Designing a minibinder against an Alteromonas N-acetyltransferase

The target, UDP-4-amino-4,6-dideoxy-N-acetyl-beta-L-altrosamine N-acetyltransferase from Alteromonas, has this sequence: MFKFRHITPDDLAIILKWRTSDDVNKFMLSDVSYDLEQQKKWFQAIQSDRKSGYWIIEYNHQSIGVLNQSEISVEHKRCSWGFYIGDPNLKQLGGLIPPYFYNYVFASENINKITAEVLSNNEKVMKLHRLHAYRDVGVYQSHIYKNDEWYDLHLFELHKEDWLQKKRFSSFLADFE

The 72-residue binder starts as: DDDDDDDDDEEEDEEDERKLDQAIKAFKEFQRLDEELAKTPPGSSEAKRIKAELEEVRKKLLDFYNHFGKFN

This is the structural model for those sequences.
């Protein structure tokens, strides 16, 4: 049973541990220092940010990862998003988390399109996005500098009407607080 | 012969769609078995059977995860 609950101060230590691990950080656009005080400042900042939302991914009452919605535009009815699984014993579940978010977002009349950005070292996520009906938009070449390497940034978009034609995912429903 | 390339892409897409359907089935089974295990006395013979089934389903999910990579 999946639930997507809001982040509380008690979550900040485990979020920081997950986000700074090699498995998670390798595919993220930016690096984060292992610094709990910076994490608390980040948490305070997101409390008032109307253009983003953050959830703990909860599986059978266990916190296993983080999901975020970002760049929310009511005027243009679009948002971006991302997620990661921090629990190494449950990473096998990660491939099928996205449908829960897409169903949640597209159930609202406020969003018609989701955008996504994928680092060039993550080719298989790009393949999964295409299976979820994303369209390839383009590539920013040599856009992200991480770990002494340059990465291209691949851009994707998912339209509500294309997603809703994927009937196999209609049962991927969970509570988002 | 460029037309053959289009046919190969369609076949690969069909296989990926089939793998996705199999992964969805395994994903739902994993959750069902995990829930049943939580209701079963620890250490019982029933718990041991459920754990064995979970391991088989976990392998299918890992195959899917490894085929499509890691997520962020």

The site includes a hydrophobic patch formed by the target's F2, Y59, L93, L96, Y100, F169 and F172, and a positively charged region around its K127, K166 and R168. The binder's first helix runs across both. Its second helix meets target Q92, G95 and L128, and its tail reaches target F27 and F83.

All structures and binding effects described here are computed, and none has been measured in a laboratory. Each round makes substitutions in the binder's best version so far, called the parent sequence, which stays in place unless a variant ranks higher.

1. What happens with E12->K and F27->D? Binder E12 forms a salt bridge with target K127, while binder F27 nestles among target F2, L93, L96, Y100 and F172. The pair is predicted to weaken binding severely. No reliable bound arrangement emerges. Placing lysine beside lysine could cause repulsion, and burying a carboxylate among hydrophobic groups is costly, so either change could be responsible.

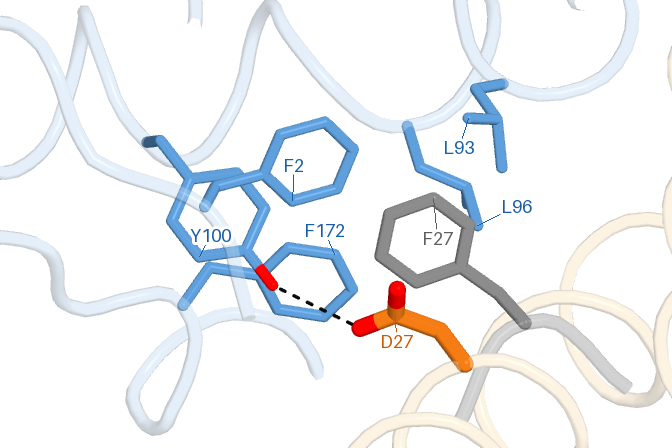
F27->D beside target F2, L93, L96, Y100 and F172, with the old side chain gray, the new one orange and target residues blue. Here and below, any dashes link polar atoms that lie close in one sampled model; only those that persist from model to model count as bonds in the text.

2. How do two added hydroxyls, F30->Y and F71->Y, fare? In the first helix, F30 rests on target Y59 and L93; in the tail, F71 contacts target F83, G94, G95, V125 and L128. This variant ranks lower. Y30 keeps only Y59, Y71 finds no stable partner, and binder N66 loses its backbone hydrogen bond to target K124. A hydroxyl may fit poorly in one or both nonpolar settings.

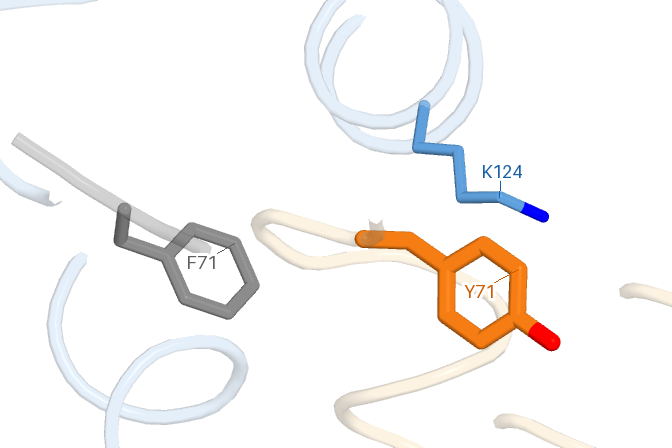
F71->Y near target K124, with the old binder overlaid on the new pose.

3. What if the same two rings give way to small side chains, through F30->V and F71->T? The ranking hardly moves. V30 only grazes target Y59, T71 retains target F83 and V125, and binder I24 picks up target L96. Neither ring appears essential in this parent sequence.

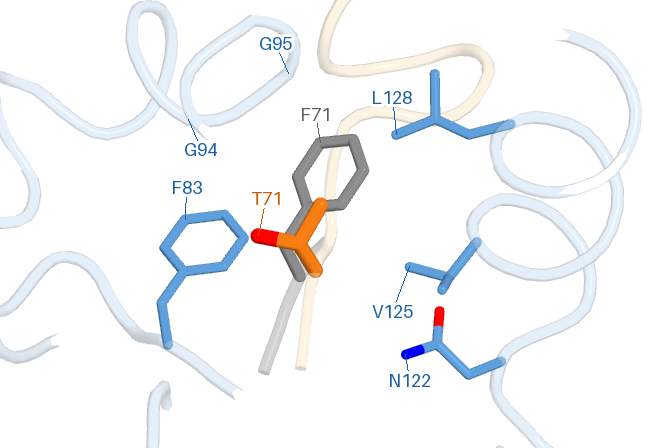
F71->T among target F83, G94, G95, N122, V125 and L128.

4. Does Q31->M matter, where the first helix lies against target F2 and Y59? Predicted binding is about the same. Methionine touches both rings too, probably because it resembles glutamine in length and flexibility.

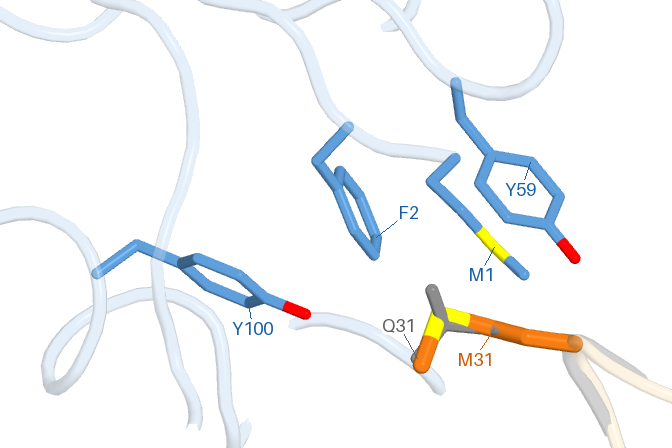
Q31->M with target M1, F2, Y59 and Y100.

5. What comes of E17->M with I24->F? Binder E17 pairs with target K166 and R168 and touches L131, while I24 sits against target R168, F169 and F172. By the model, the variant is far less likely to bind. It has no dependable pose to inspect. Lost charge pairing, crowding by the larger ring, or both could explain this.

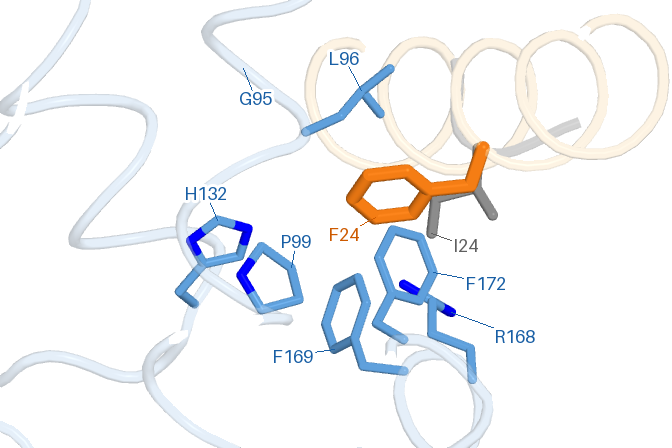
I24->F amid target residues including L96, R168, F169 and F172.

6. How does the binder respond to K28->F and G69->V? K28 hydrogen-bonds to target S171, and G69, in the second helix, just brushes target K124. The pair is predicted to strengthen binding, and the variant becomes the parent sequence. F28 lies against target S171 and F172, V69 lightly touches several target residues including V125 and L128, and binder F64 gains L128. The ring may extend the hydrophobic contact, and valine may stiffen the helix end, but their contributions cannot be separated.

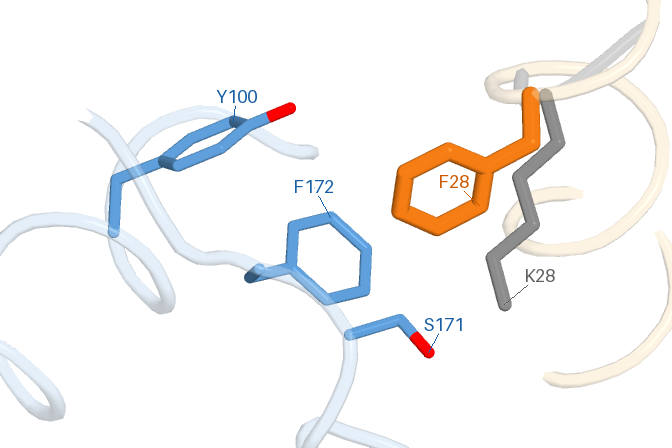
K28->F next to target Y100, S171 and F172.

7. What does Q31->F do? In this parent sequence, Q31 contacts target F2 and Y59 and hydrogen-bonds to the backbone of target M1. The substitution ranks lower. F31 still meets both rings but lacks the hydrogen bond, and binder N72 loses its bond to target K124. Since nonpolar methionine is tolerated here, the ring's rigid bulk is a likelier cause than lost polarity.

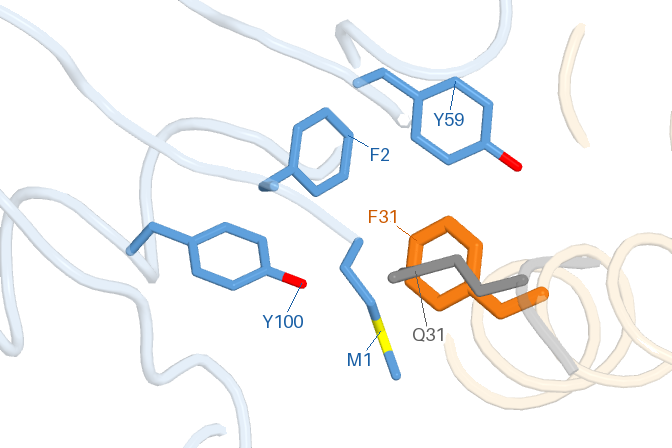
Q31->F with target M1, F2, Y59 and Y100.

8. Does D4->N have an effect, at a position near the binder's N-terminus with no lasting target contact? The model sees essentially no difference. N4 also stays clear of the target, so this charge seems dispensable.

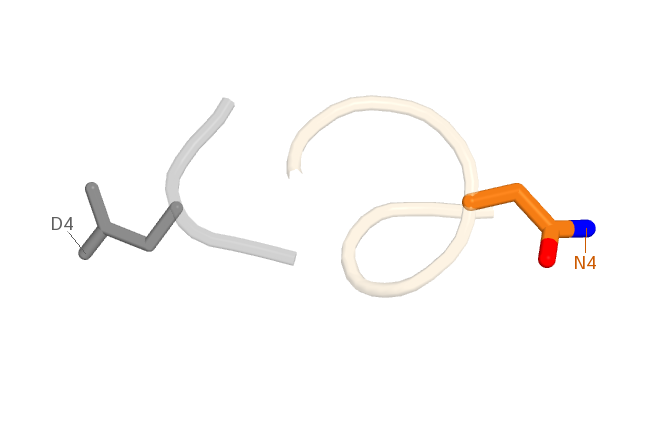
D4->N, with the old binder overlaid on the new pose and no target residue close enough to draw.

9. What about L61->D, where the second helix leans on target Q92? Binding is predicted to weaken sharply. The model can no longer place the binder with confidence. Aspartate is short, charged and a poor helix former, so it may spoil both the local packing and the helix that presents the neighbouring contacts.

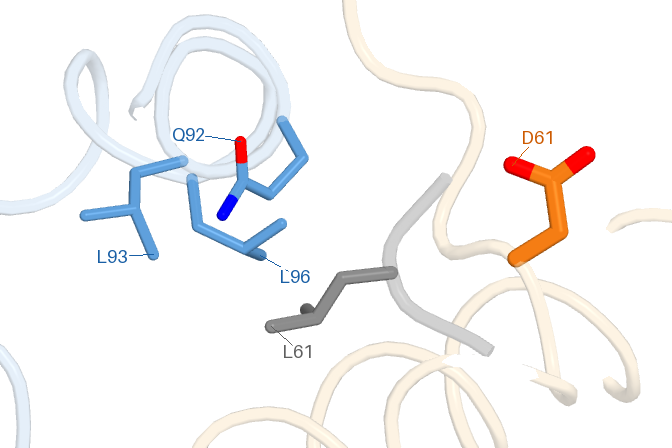
L61->D near target Q92, L93 and L96, with the variant overlaid on the earlier design's pose.

10. Where do D16->N and F30->I lead? Binder D16 forms a salt bridge with target K127 and touches L131; F30 covers target Y59 and L93. The variant ranks far lower. N16 makes no persistent contact, I30 scarcely reaches Y59, and binder E12 also loses its bridge to K127. The similar valine at position 30 is tolerated in round 3, which casts suspicion on the lost charge, though neither substitution is tested alone.

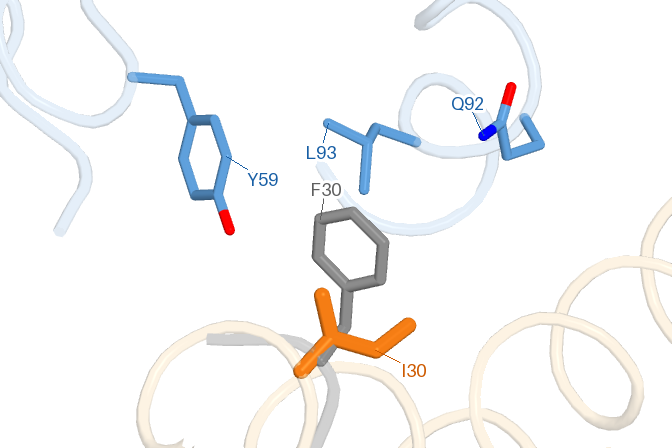
F30->I beside target Y59, Q92 and L93.

11. What is the result of E12->Q and L20->S? Binder E12 pairs with target K127, and L20 lies on target R168 and F169. The model finds this version less likely to bind. Q12 has no regular partner, and S20 contacts target L131 instead of leucine's two partners. Losing a salt bridge, shrinking a hydrophobic side chain, or both may account for the decline.

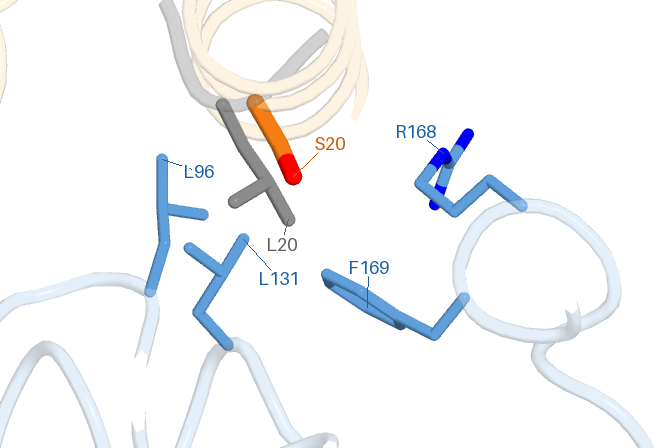
L20->S with target L96, L131, R168 and F169.

12. How does H67->E turn out, at a second-helix position that only skims target K124? It ranks higher and is carried forward in the new parent sequence. E67 forms a salt bridge with target K127, and binder E17 regains a bridge to target K166 that lapsed in round 6. An extra acid plausibly suits this positively charged region.

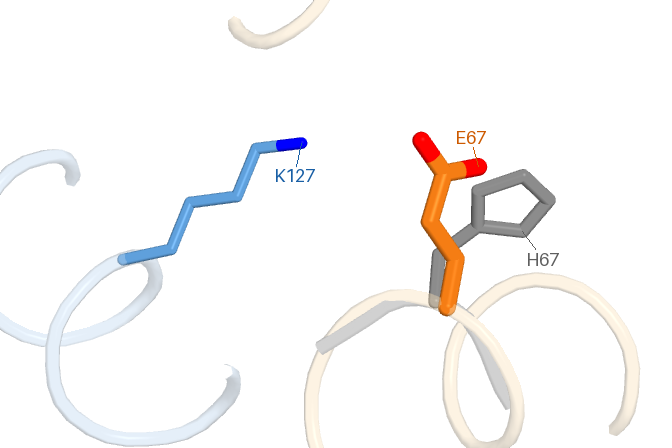
H67->E alongside target K127.

13. What follows from F68->L and F71->Y? F68 rests on target K127 and L131, while F71 now lies against the target's K26, F27 and N121. Together they are predicted to weaken binding greatly. L68 keeps both partners, but Y71 hardly reaches target F27. Farther away, binder F30 loses target L93, and Q31 loses target F2 and Y59, suggesting a wider shift. Both variants carrying Y71 fall in rank, although each has a second substitution that could be to blame.

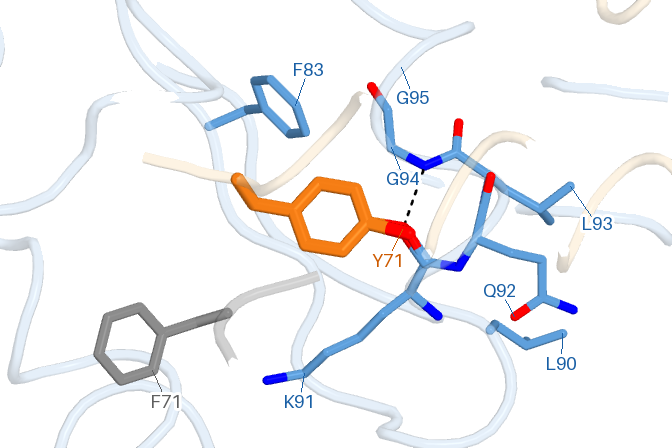
F71->Y near target F83 and L90 through G95, with the old binder overlaid on the new pose.

14. Does A38->N register, at a first-helix position without a regular target partner? The ranking is about level. N38 gains no contact either. Binder E67 loses its bridge to target K127 at no evident cost, so that bridge may not fully explain round 12.

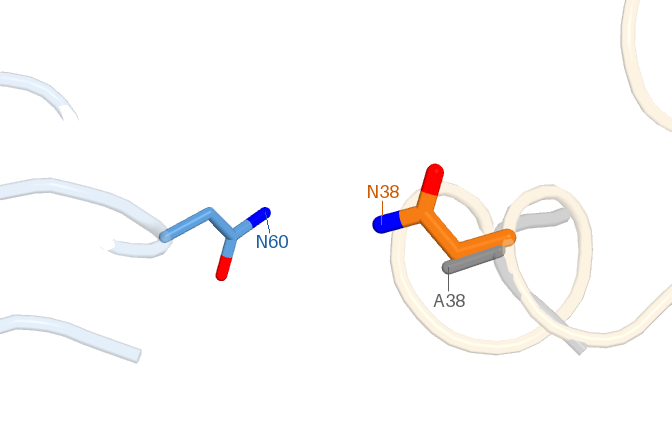
A38->N near target N60.

15. What do D3->P and Q31->M do together? Binder D3 has no settled contact, and Q31 touches target F2 and Y59. The variant is about as likely to bind as the parent sequence, by the model. P3 stays off the target, and M31 keeps both partners, again suggesting that a flexible chain is enough there.

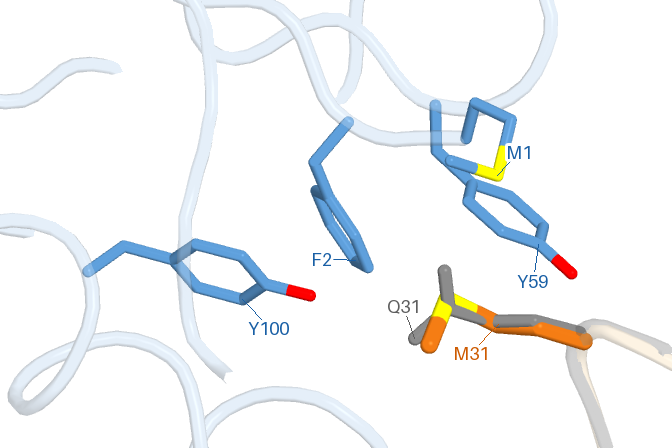
Q31->M beside target M1, F2, Y59 and Y100.

16. How about D4->N with D6->G, replacing two acids that lie away from the interface? Predicted binding is practically unchanged. Neither new residue engages the target, which suggests that the position of a charge matters more than the binder's total charge.

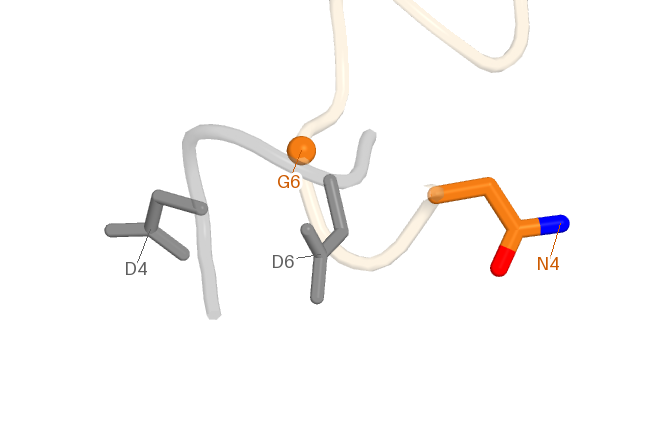
D4->N and D6->G, with the old binder overlaid on the new pose and no target residue in range.

17. And D3->P alone, at a position that makes no consistent contact? It ranks much the same as the parent sequence. P3 likewise has no target partner, and proline is probably tolerated because it disrupts little in a helix's first turn.

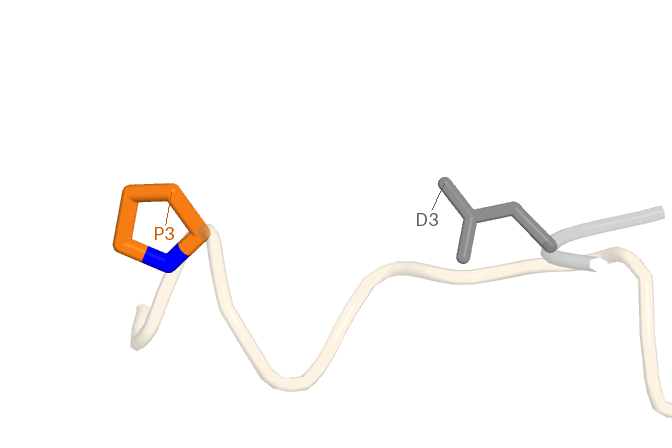
D3->P, with the old binder overlaid on the new pose and no target residue nearby.

18. What happens with E17->Q and D34->T? Binder E17 bridges to target K166 and R168, while D34 lies against target Y59 and hydrogen-bonds to it. The substitutions are predicted to weaken binding. Q17 manages only a hydrogen bond to R168, and T34 makes glancing contact with target Y59 and N60. Both positions give up polar interactions, so either or both may contribute.

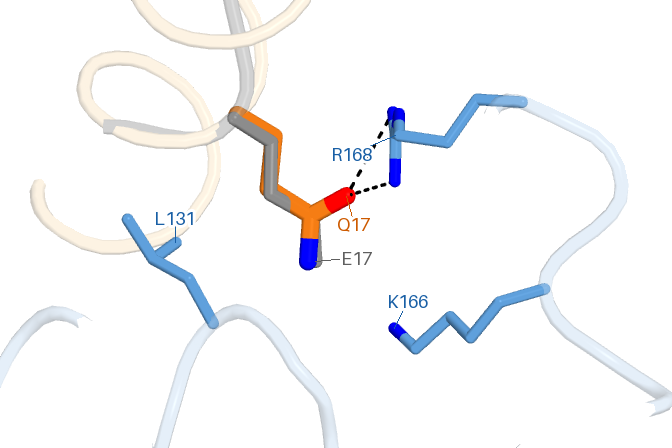
E17->Q with target L131, K166 and R168.

The best design overall is the one from round 12. It carries K28->F, G69->V and H67->E, ranks far higher than the start, and has a confidently predicted interface.

Its sequence is: DDDDDDDDDEEEDEEDERKLDQAIKAFFEFQRLDEELAKTPPGSSEAKRIKAELEEVRKKLLDFYNEFVKFN

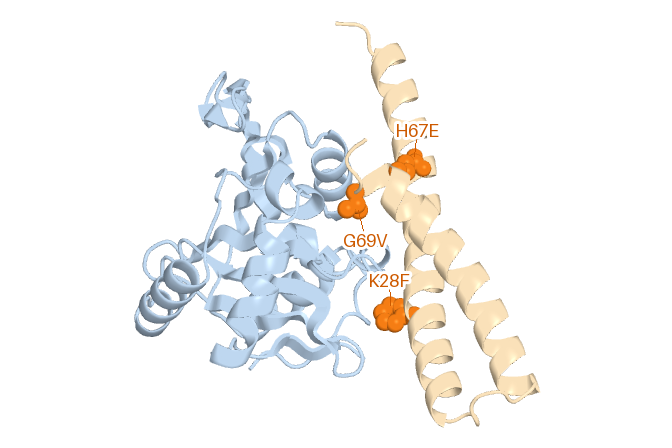
The final complex, with the target pale blue, the binder pale orange and side chains that differ from the start as orange spheres.

What does this target want from a binder? The predictions favor a hydrophobic face on the first helix: L20 and I24 against target R168 and F169, F27 among target F2, L93, L96, Y100 and F172, and F28, adopted together with V69, beside target F172. They also favor acids facing the basic region, with D16 and E67 toward target K127, E17 toward K166 and R168, and D21 toward R168. The modelled interface is completed by binder D34 at target Y59, L61 at Q92 and F68 at K127 and L131. Position 31 suits flexible glutamine or methionine, while positions 3, 4, 6 and 38 accept the changes tried.

The clearest things to avoid, by the model, are aspartate at binder position 61 and phenylalanine at 31, each tested alone. Paired substitutions also argue, less directly, against removing the acids that face the target, putting a charge at 27, shrinking 20, enlarging 24 or placing tyrosine at 71.